The target is integration host factor, actinobacterial type, from Streptomyces.

Target sequence: MPLQELTTSDRARALERGIALRRERARILNDVRSGHTSIGEVLSRSDYTVGRIRVKNLLKALPGIGEVRSRDLLKELGIAEQRRVQGLGVRQRRRILEMFPHGESAR

Starting binder sequence: EPKITITATLDGDTLTLRLETAGEDPETVTLPVRSERIKRFLREKKGKISTKFLEIIASDADPTNATAIASLALASQ

The predicted pose of the binder on its target:
């Protein structure tokens, strides 16, 4: 039976990093909800944190967009429900930006 | 500061950890737990645990717990 060779501090650091990344993503989504950051500003970033945001959750951060509306928007945009920002194509990004040019709620 | 909630559910020797953050879907991992000390702590906590408590569990030398905590850390990314 192989032994785990990670130190106890290595395991704790990995957990802390994962939790910090989730907290950072949640902060970004809260900024969109409050209007401090536009969806366009988020989509312009190419860092790992933004890349891991699910598009559904990004849309839901916009005022007035709940679970049902976000799923309808994804269907309209041709975006799979589990898609993350890092997996968006150029055309899909453009369509989202055209739909929400300043982070406004869906029409 | 966004809240992170970690819930631990123990069913026999099977531990389910659920990580919740605002605005994202919850993440769930399932792992075996054989340590009676850890099982006792989880039963006393009534399911909800702090990130510091989870880090204490991650610091335990038990290979099954260490692997599961690493899996949760990866799933959190």
């Amino acid at each position: 039976m192989p032994l785990q060779e990670l130190t106890t501090s290595d395991r704790a650091r990995a957990l802390e990093r994962g939790i910090a990344l989730r907290r950072e993503r949640a902060r970004i989504l809260n900024d969109v909800r409050s209007g401090h950051t536009s969806i366009g500003e988020v989509l312009s970033r190419s860092d790992y944190t933004v890349g891991r945001i699910r598009v559904k959750n990004l849309l839901k951060a916009l005022p007035g967009i709940g679970e049902v509306r976000s799923r309808d928007l994804l269907k309209e945009l041709g975006i799979a429900e589990q898609r993350r920002v890092q997996g968006l194509g150029v055309r899909q990004r453009r369509r989202i930006l055209e739909m929400f040019p300043h982070g406004e709620s869906a029409r | 500061e966004p809240k992170i909630t970690i819930t631990a559910t123990l069913d026999g020797d099977t531990l389910t950890l659920r990580l919740e953050t605002a605005g994202e879907d919850p993440e769930t991992v399932t792992l075996p737990v054989r340590s009676e000390r850890i099982k006792r702590f989880l039963r006393e906590k009534k399911g909800k645990i702090s990130t510091k408590f989870l880090e204490i569990i991650a610091s335990d030398a038990d290979p099954t717990n260490a692997t599961a905590i690493a899996s949760l850390a990866l799933a959190s990314q």

All structures and effects described here are a model's predictions, plausible but not measured.

Q: The binder's last residue rests against target Leu21 and hydrogen bonds to Tyr48. What comes of changing this glutamine 77 to isoleucine?

A: Predicted binding is essentially unchanged, and the starting design remains the parent, the design on which edits are made. Isoleucine packs against both residues and makes backbone hydrogen bonds to target Tyr48 and Arg52, which may offset the lost amide.

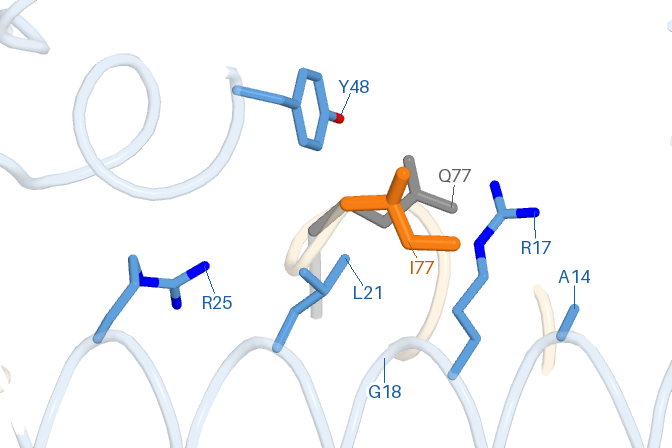
Glutamine 77 (gray) to isoleucine (orange), with target residues in blue, including Leu21 and Tyr48. Here and below, any dashes link polar atoms that lie close in one sampled model; only those that persist from model to model count as bonds in the text.

Q: The next step takes loop residue glutamate 24 to valine. Glutamate forms salt bridges with target Arg22 and Arg25 and lies against the latter. How does valine fare?

A: It is strongly disfavored by the calculation and is dropped. The model cannot place this binder reliably. A short, nonpolar side chain is probably a poor partner for the arginines.

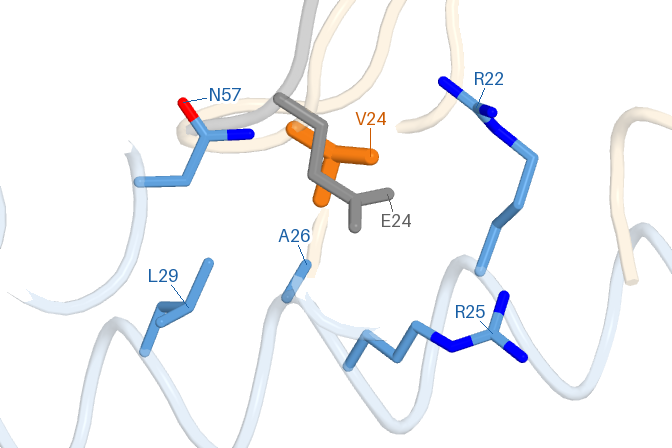
Glutamate 24 to valine, with target Arg22 and Arg25.

Q: In the same loop, the binder pairs an aspartate with target Lys56, while that residue's backbone hydrogen bonds to Arg22. What follows from aspartate 25 to lysine?

A: Predicted affinity falls sharply, so the parent stays. Again, no dependable bound position emerges. Reversing the charge likely turns attraction to Lys56 into repulsion.

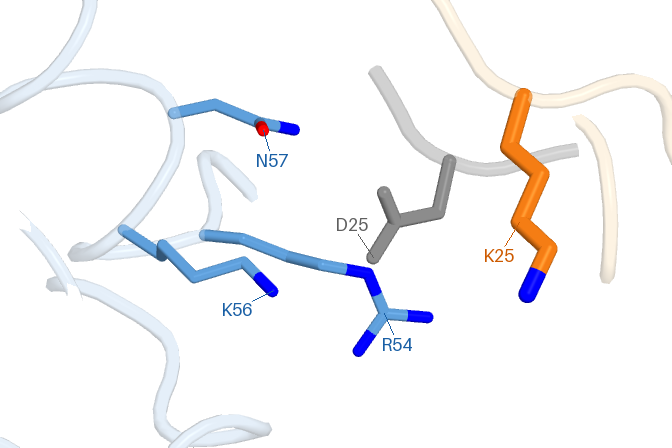
Aspartate 25 to lysine, with target Arg54, Lys56 and Asn57.

Q: What about threonine 21 to serine, at a binder loop position that hydrogen bonds to target Arg22 and packs against it?

A: Computed binding goes up, and this design becomes the parent. Serine keeps both interactions, so the contacts do not explain the gain. A smaller side chain that retains the hydroxyl may fit more easily beside the arginine.

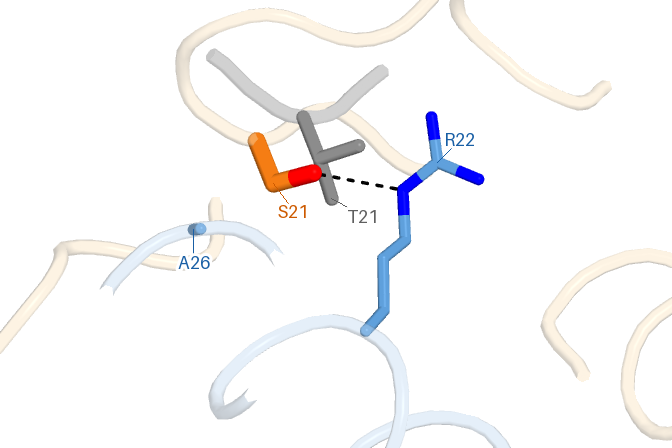
Threonine 21 to serine, with target Arg22 and Ala26.

Q: Near the binder's N-terminus, a proline sits against target Arg23, Ala26 and Arg27. What is the effect of proline 2 to glutamine?

A: The calculation has no real preference, and proline stays. Glutamine still touches Ala26 and Arg27, reaches Asn30 and makes a backbone hydrogen bond with Arg23, while binder Glu1 loses its salt bridge to Arg23. These changes may cancel.

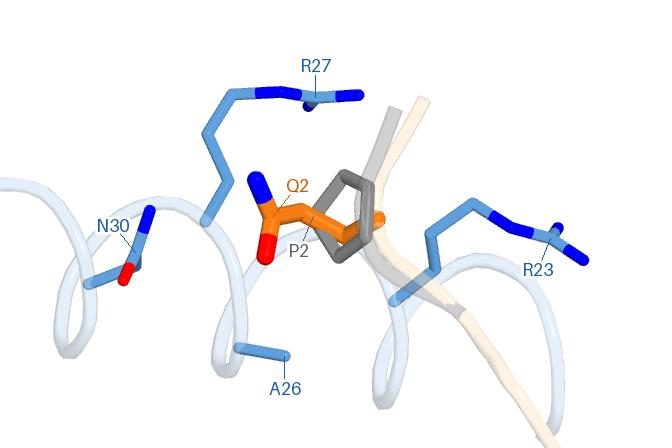
Proline 2 to glutamine, with target Arg23, Ala26, Arg27 and Asn30.

Q: In the binder's third helix, the edit is leucine 72 to glutamine. Leucine packs against target Leu15. How does a polar replacement compare?

A: Predicted binding is about level, and the edit is not kept. Glutamine makes no lasting target contact, and the binder shifts. Its Val29 and Pro32 meet target Leu15 and Arg11, perhaps compensating for packing lost at its Leu19, Thr51 and Ala66.

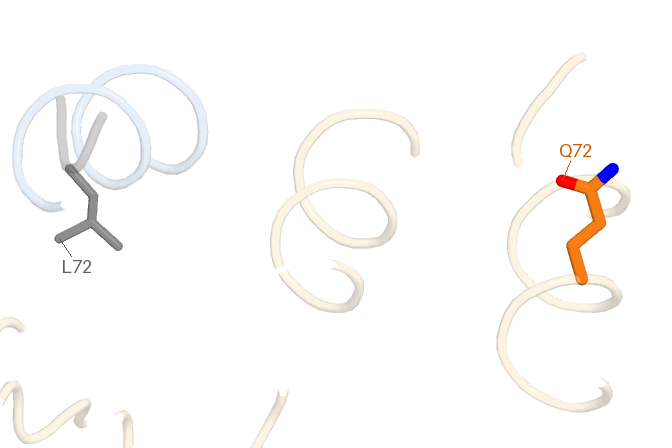
Leucine 72 to glutamine, with the old binder laid onto the new pose and no target residue near enough to draw.

Q: One turn along, a binder serine touches target Gly18 and makes a backbone hydrogen bond to Arg25. What does serine 76 to leucine do?

A: Predicted affinity rises, and leucine is carried forward. It packs against both Gly18 and Arg22, and the backbone hydrogen bond moves to Arg22. Glycine has no side chain, so it likely leaves a hollow on the target helix that leucine fills better than serine.

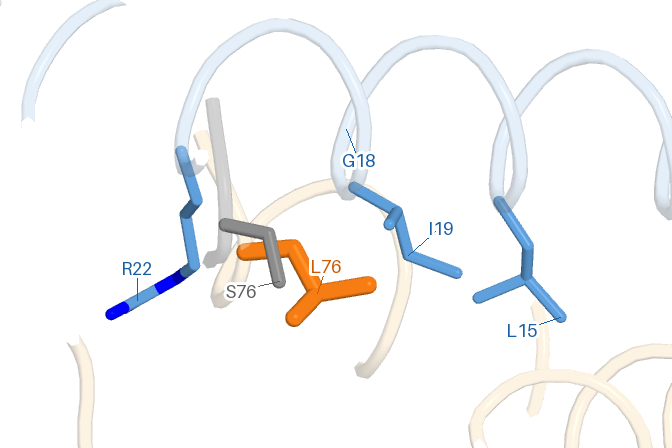
Serine 76 to leucine, with target Leu15, Gly18, Ile19 and Arg22.

Q: The binder's second helix holds a glutamate close to target Glu16. How does glutamate 55 to alanine turn out?

A: It is favored by the calculation and joins the parent. Alanine only grazes target Ala12 and Glu16, so the benefit probably comes from removing repulsion between like charges. Binder Leu19 also gains packing against target Ile19 and Arg22, and binder Ser21 against Arg22, although some contacts elsewhere are lost.

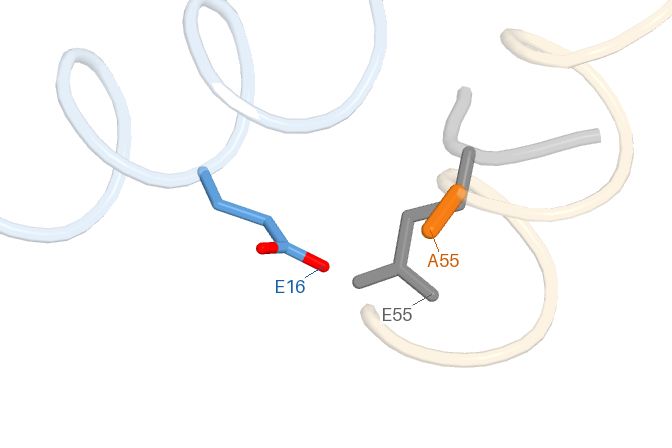
Glutamate 55 to alanine, with target Glu16.

Q: What happens with isoleucine 69 to valine, where the binder's third helix leans on target Leu15?

A: Computed binding goes down, and isoleucine is retained. Valine still touches Leu15 and adds target Arg11, but binder Ser21 and Glu24 stop packing against Arg22. The shorter side chain may seat the binder less well.

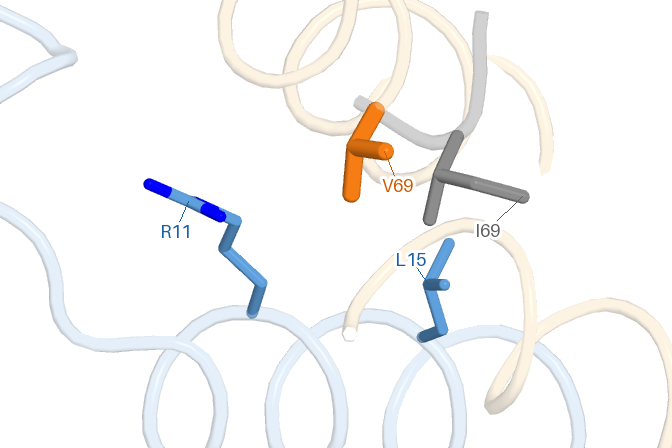
Isoleucine 69 to valine, with target Arg11 and Leu15.

Q: This step changes alanine 66 to valine in the same helix, where alanine lies against target Arg11. What is the result?

A: Predicted binding is reduced, so the edit is set aside. Valine keeps the contact, but binder Asp60 loses its backbone hydrogen bond to Arg11. The added bulk may nudge the arginine out of place.

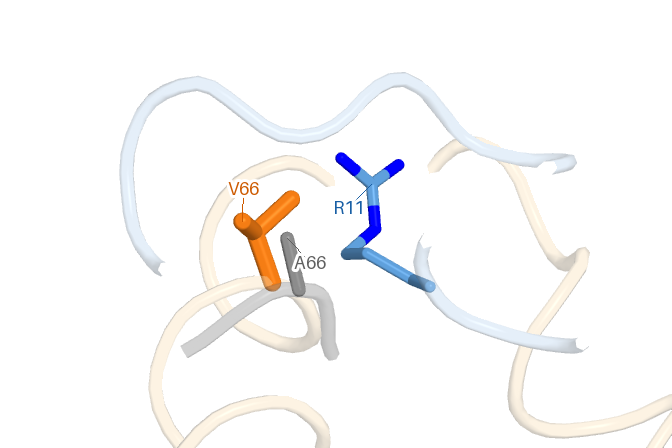
Alanine 66 to valine, with target Arg11.

Q: Also in that helix, an alanine just brushes target Leu3. What comes of alanine 70 to isoleucine?

A: Predicted affinity falls a long way, and alanine stays. Isoleucine makes only glancing contact with target Leu6, Arg11 and Ala14, while several binder residues lose packing around target Ile19 and Arg22. The larger side chain may disturb how the helix sits.

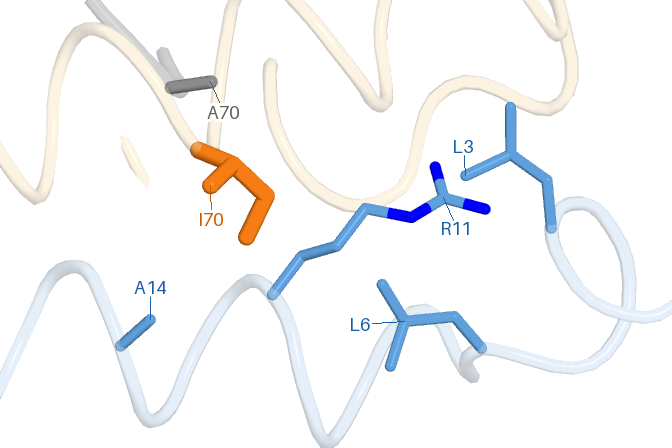
Alanine 70 to isoleucine, with target Leu3, Leu6, Arg11 and Ala14.

Q: The binder's N-terminal loop packs an isoleucine against target Ile19, Arg22 and Arg23. How does isoleucine 4 to leucine compare?

A: The calculation strongly disfavors it, and the parent stands. Leucine touches only target Ile19, and binder Leu19 loses its packing as well. The isomers are equal in size, so the position of the branch probably matters here.

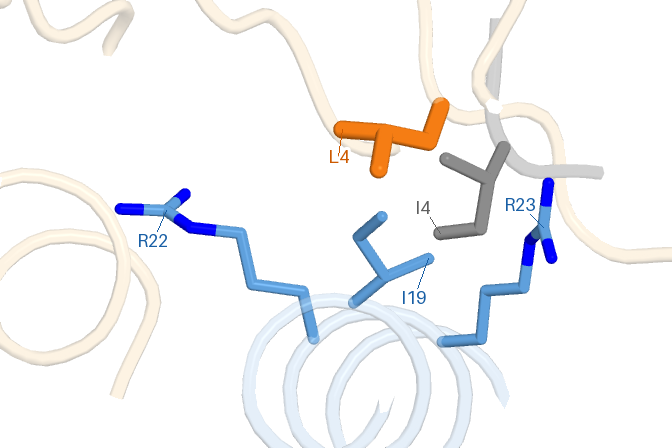
Isoleucine 4 to leucine, with target Ile19, Arg22 and Arg23.

Q: What about leucine 74 to methionine, at a position in the binder's third helix with no consistent target contact?

A: Computed binding hardly moves, and leucine is kept. Methionine does not engage the target either, which likely explains the tolerance.

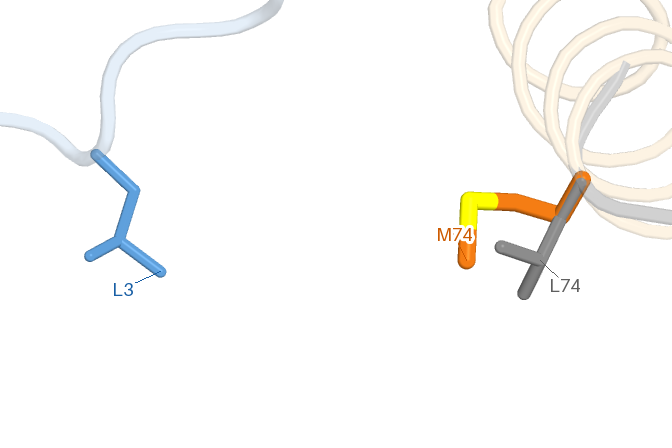
Leucine 74 to methionine, with target Leu3.

Q: The binder's serine 21 hydrogen bonds to target Arg22 and rests against it. What follows from serine 21 to tryptophan?

A: Predicted affinity falls, leaving serine in place. Tryptophan packs against target Arg22 and Ala26 but gives up the hydrogen bond, and binder Leu19 and Glu24 lose their packing on Arg22. Together with the threonine result, this suggests a site suited to a small polar residue.

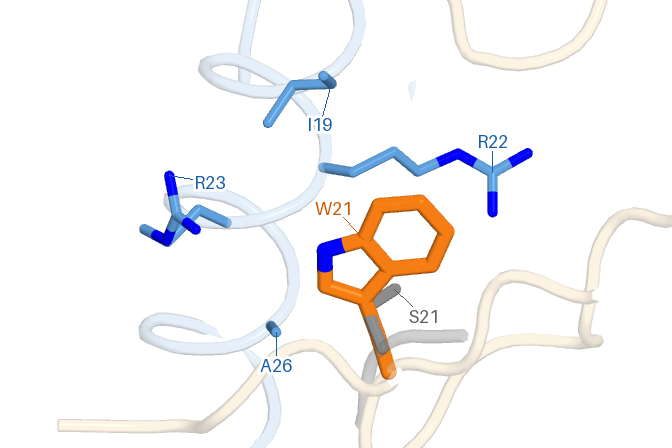
Serine 21 to tryptophan, with target Ile19, Arg22, Arg23 and Ala26.

Q: Binder Leu76 now covers target Gly18, Ile19 and Arg22, with a backbone hydrogen bond to Arg25. What does leucine 76 to phenylalanine do?

A: Predicted binding is greatly reduced, and the edit is discarded. Phenylalanine keeps those contacts and even reaches target Leu15, but binder Leu19, Ser21 and Glu24 lose packing. A hollow that suits leucine may be too tight for a rigid ring.

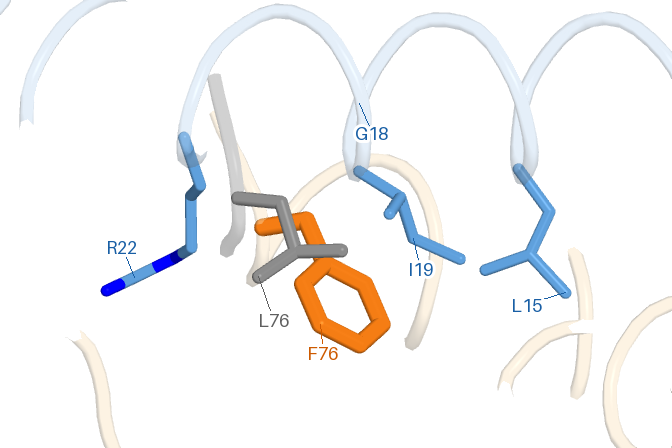
Leucine 76 to phenylalanine, with target Leu15, Gly18, Ile19 and Arg22.

Q: In the binder's second helix, a leucine presses against target Leu15. How does leucine 54 to alanine fare?

A: Computed binding goes down steeply, so leucine remains. Alanine still touches Leu15 but offers much less nonpolar surface, probably leaving a gap. Packing around target Ile19 and Arg22 is also partly lost.

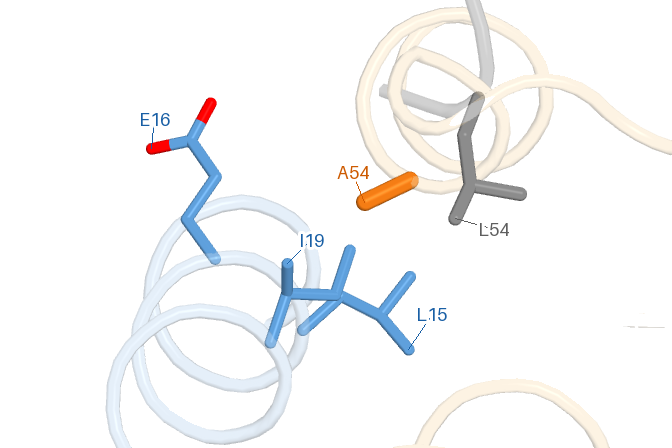
Leucine 54 to alanine, with target Leu15, Glu16 and Ile19.

Q: A turn further on, a binder alanine lightly touches target Arg11, Ala12 and Leu15. What is the effect of alanine 58 to serine?

A: This edit is disfavored by the calculation and left behind. Serine gains packing and a backbone hydrogen bond with Arg11, but some packing at target Ile19 and Arg22 disappears. A hydroxyl may be costly so near the nonpolar Leu15.

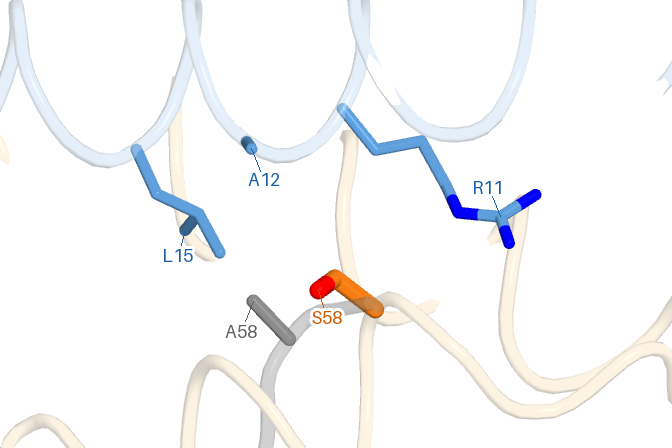
Alanine 58 to serine, with target Arg11, Ala12 and Leu15.

Q: Binder Glu24 lies against target Arg22 and Arg25 and forms salt bridges with them. What happens with glutamate 24 to glutamine?

A: Predicted binding is much the same, and glutamate stays. Glutamine packs against both arginines and hydrogen bonds to the backbone of Arg22. Set beside the valine result, this suggests that length and polarity matter more here than charge.

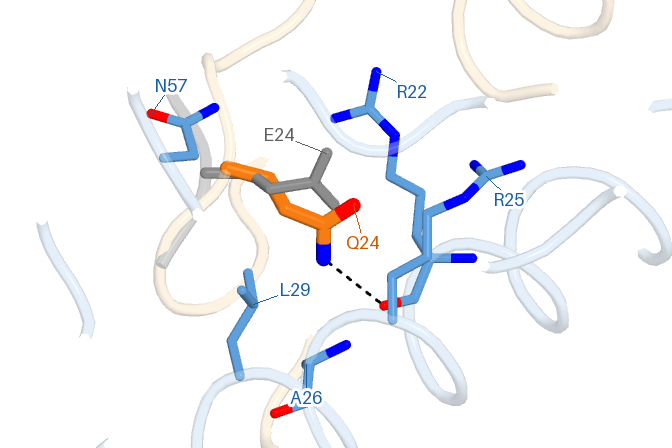
Glutamate 24 to glutamine, with target Arg22, Arg25 and Ala26.

The best design overall combines threonine 21 to serine, serine 76 to leucine and glutamate 55 to alanine. Its predicted binding is greatly improved over the start, and the model is confident of its interface.

Final binder sequence: EPKITITATLDGDTLTLRLESAGEDPETVTLPVRSERIKRFLREKKGKISTKFLAIIASDADPTNATAIASLALALQ

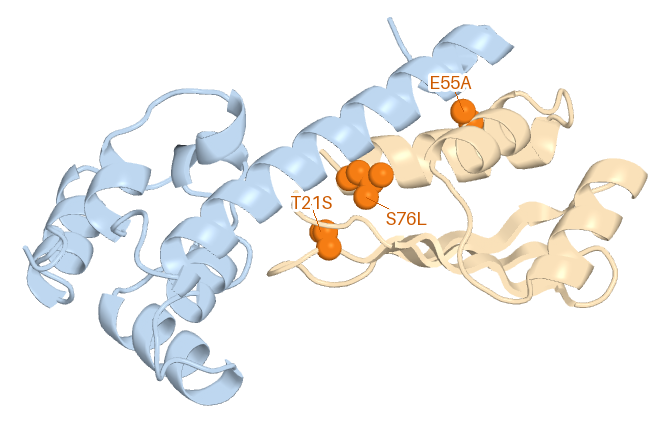
The whole final complex, with the target pale blue, the binder pale orange and the side chains that differ from the start as orange spheres.

The predictions favor a binder that lays well-fitted nonpolar side chains along the target helix running from Arg11 to Arg27. Binder Leu54 and Ile69 cover target Leu15, joined by Ala73 and the more replaceable Leu72. Binder Ile4, Leu19 and Thr51 meet target Ile19, and binder Leu76 fills the space over Gly18.

Around target Arg22, Arg25 and Lys56, the predictions favor polar partners on the binder: a small serine at 21, a long glutamate or glutamine at 24, and aspartate rather than lysine at 25, alongside the salt bridge from Glu27 to Arg22. Facing target Glu16, alanine is preferred to an acid at binder position 55. Binder positions 2, 74 and 77 tolerate the replacements tried.

The changes to avoid, by these predictions, are enlarging binder Ala66 or Ala70, putting aromatic rings at 21 or 76, trimming Leu54 or Ile69, moving the branch of Ile4 and adding a hydroxyl at 58. Edits that add a local contact are often disfavored when packing around target Ile19 and Arg22 is lost along the way.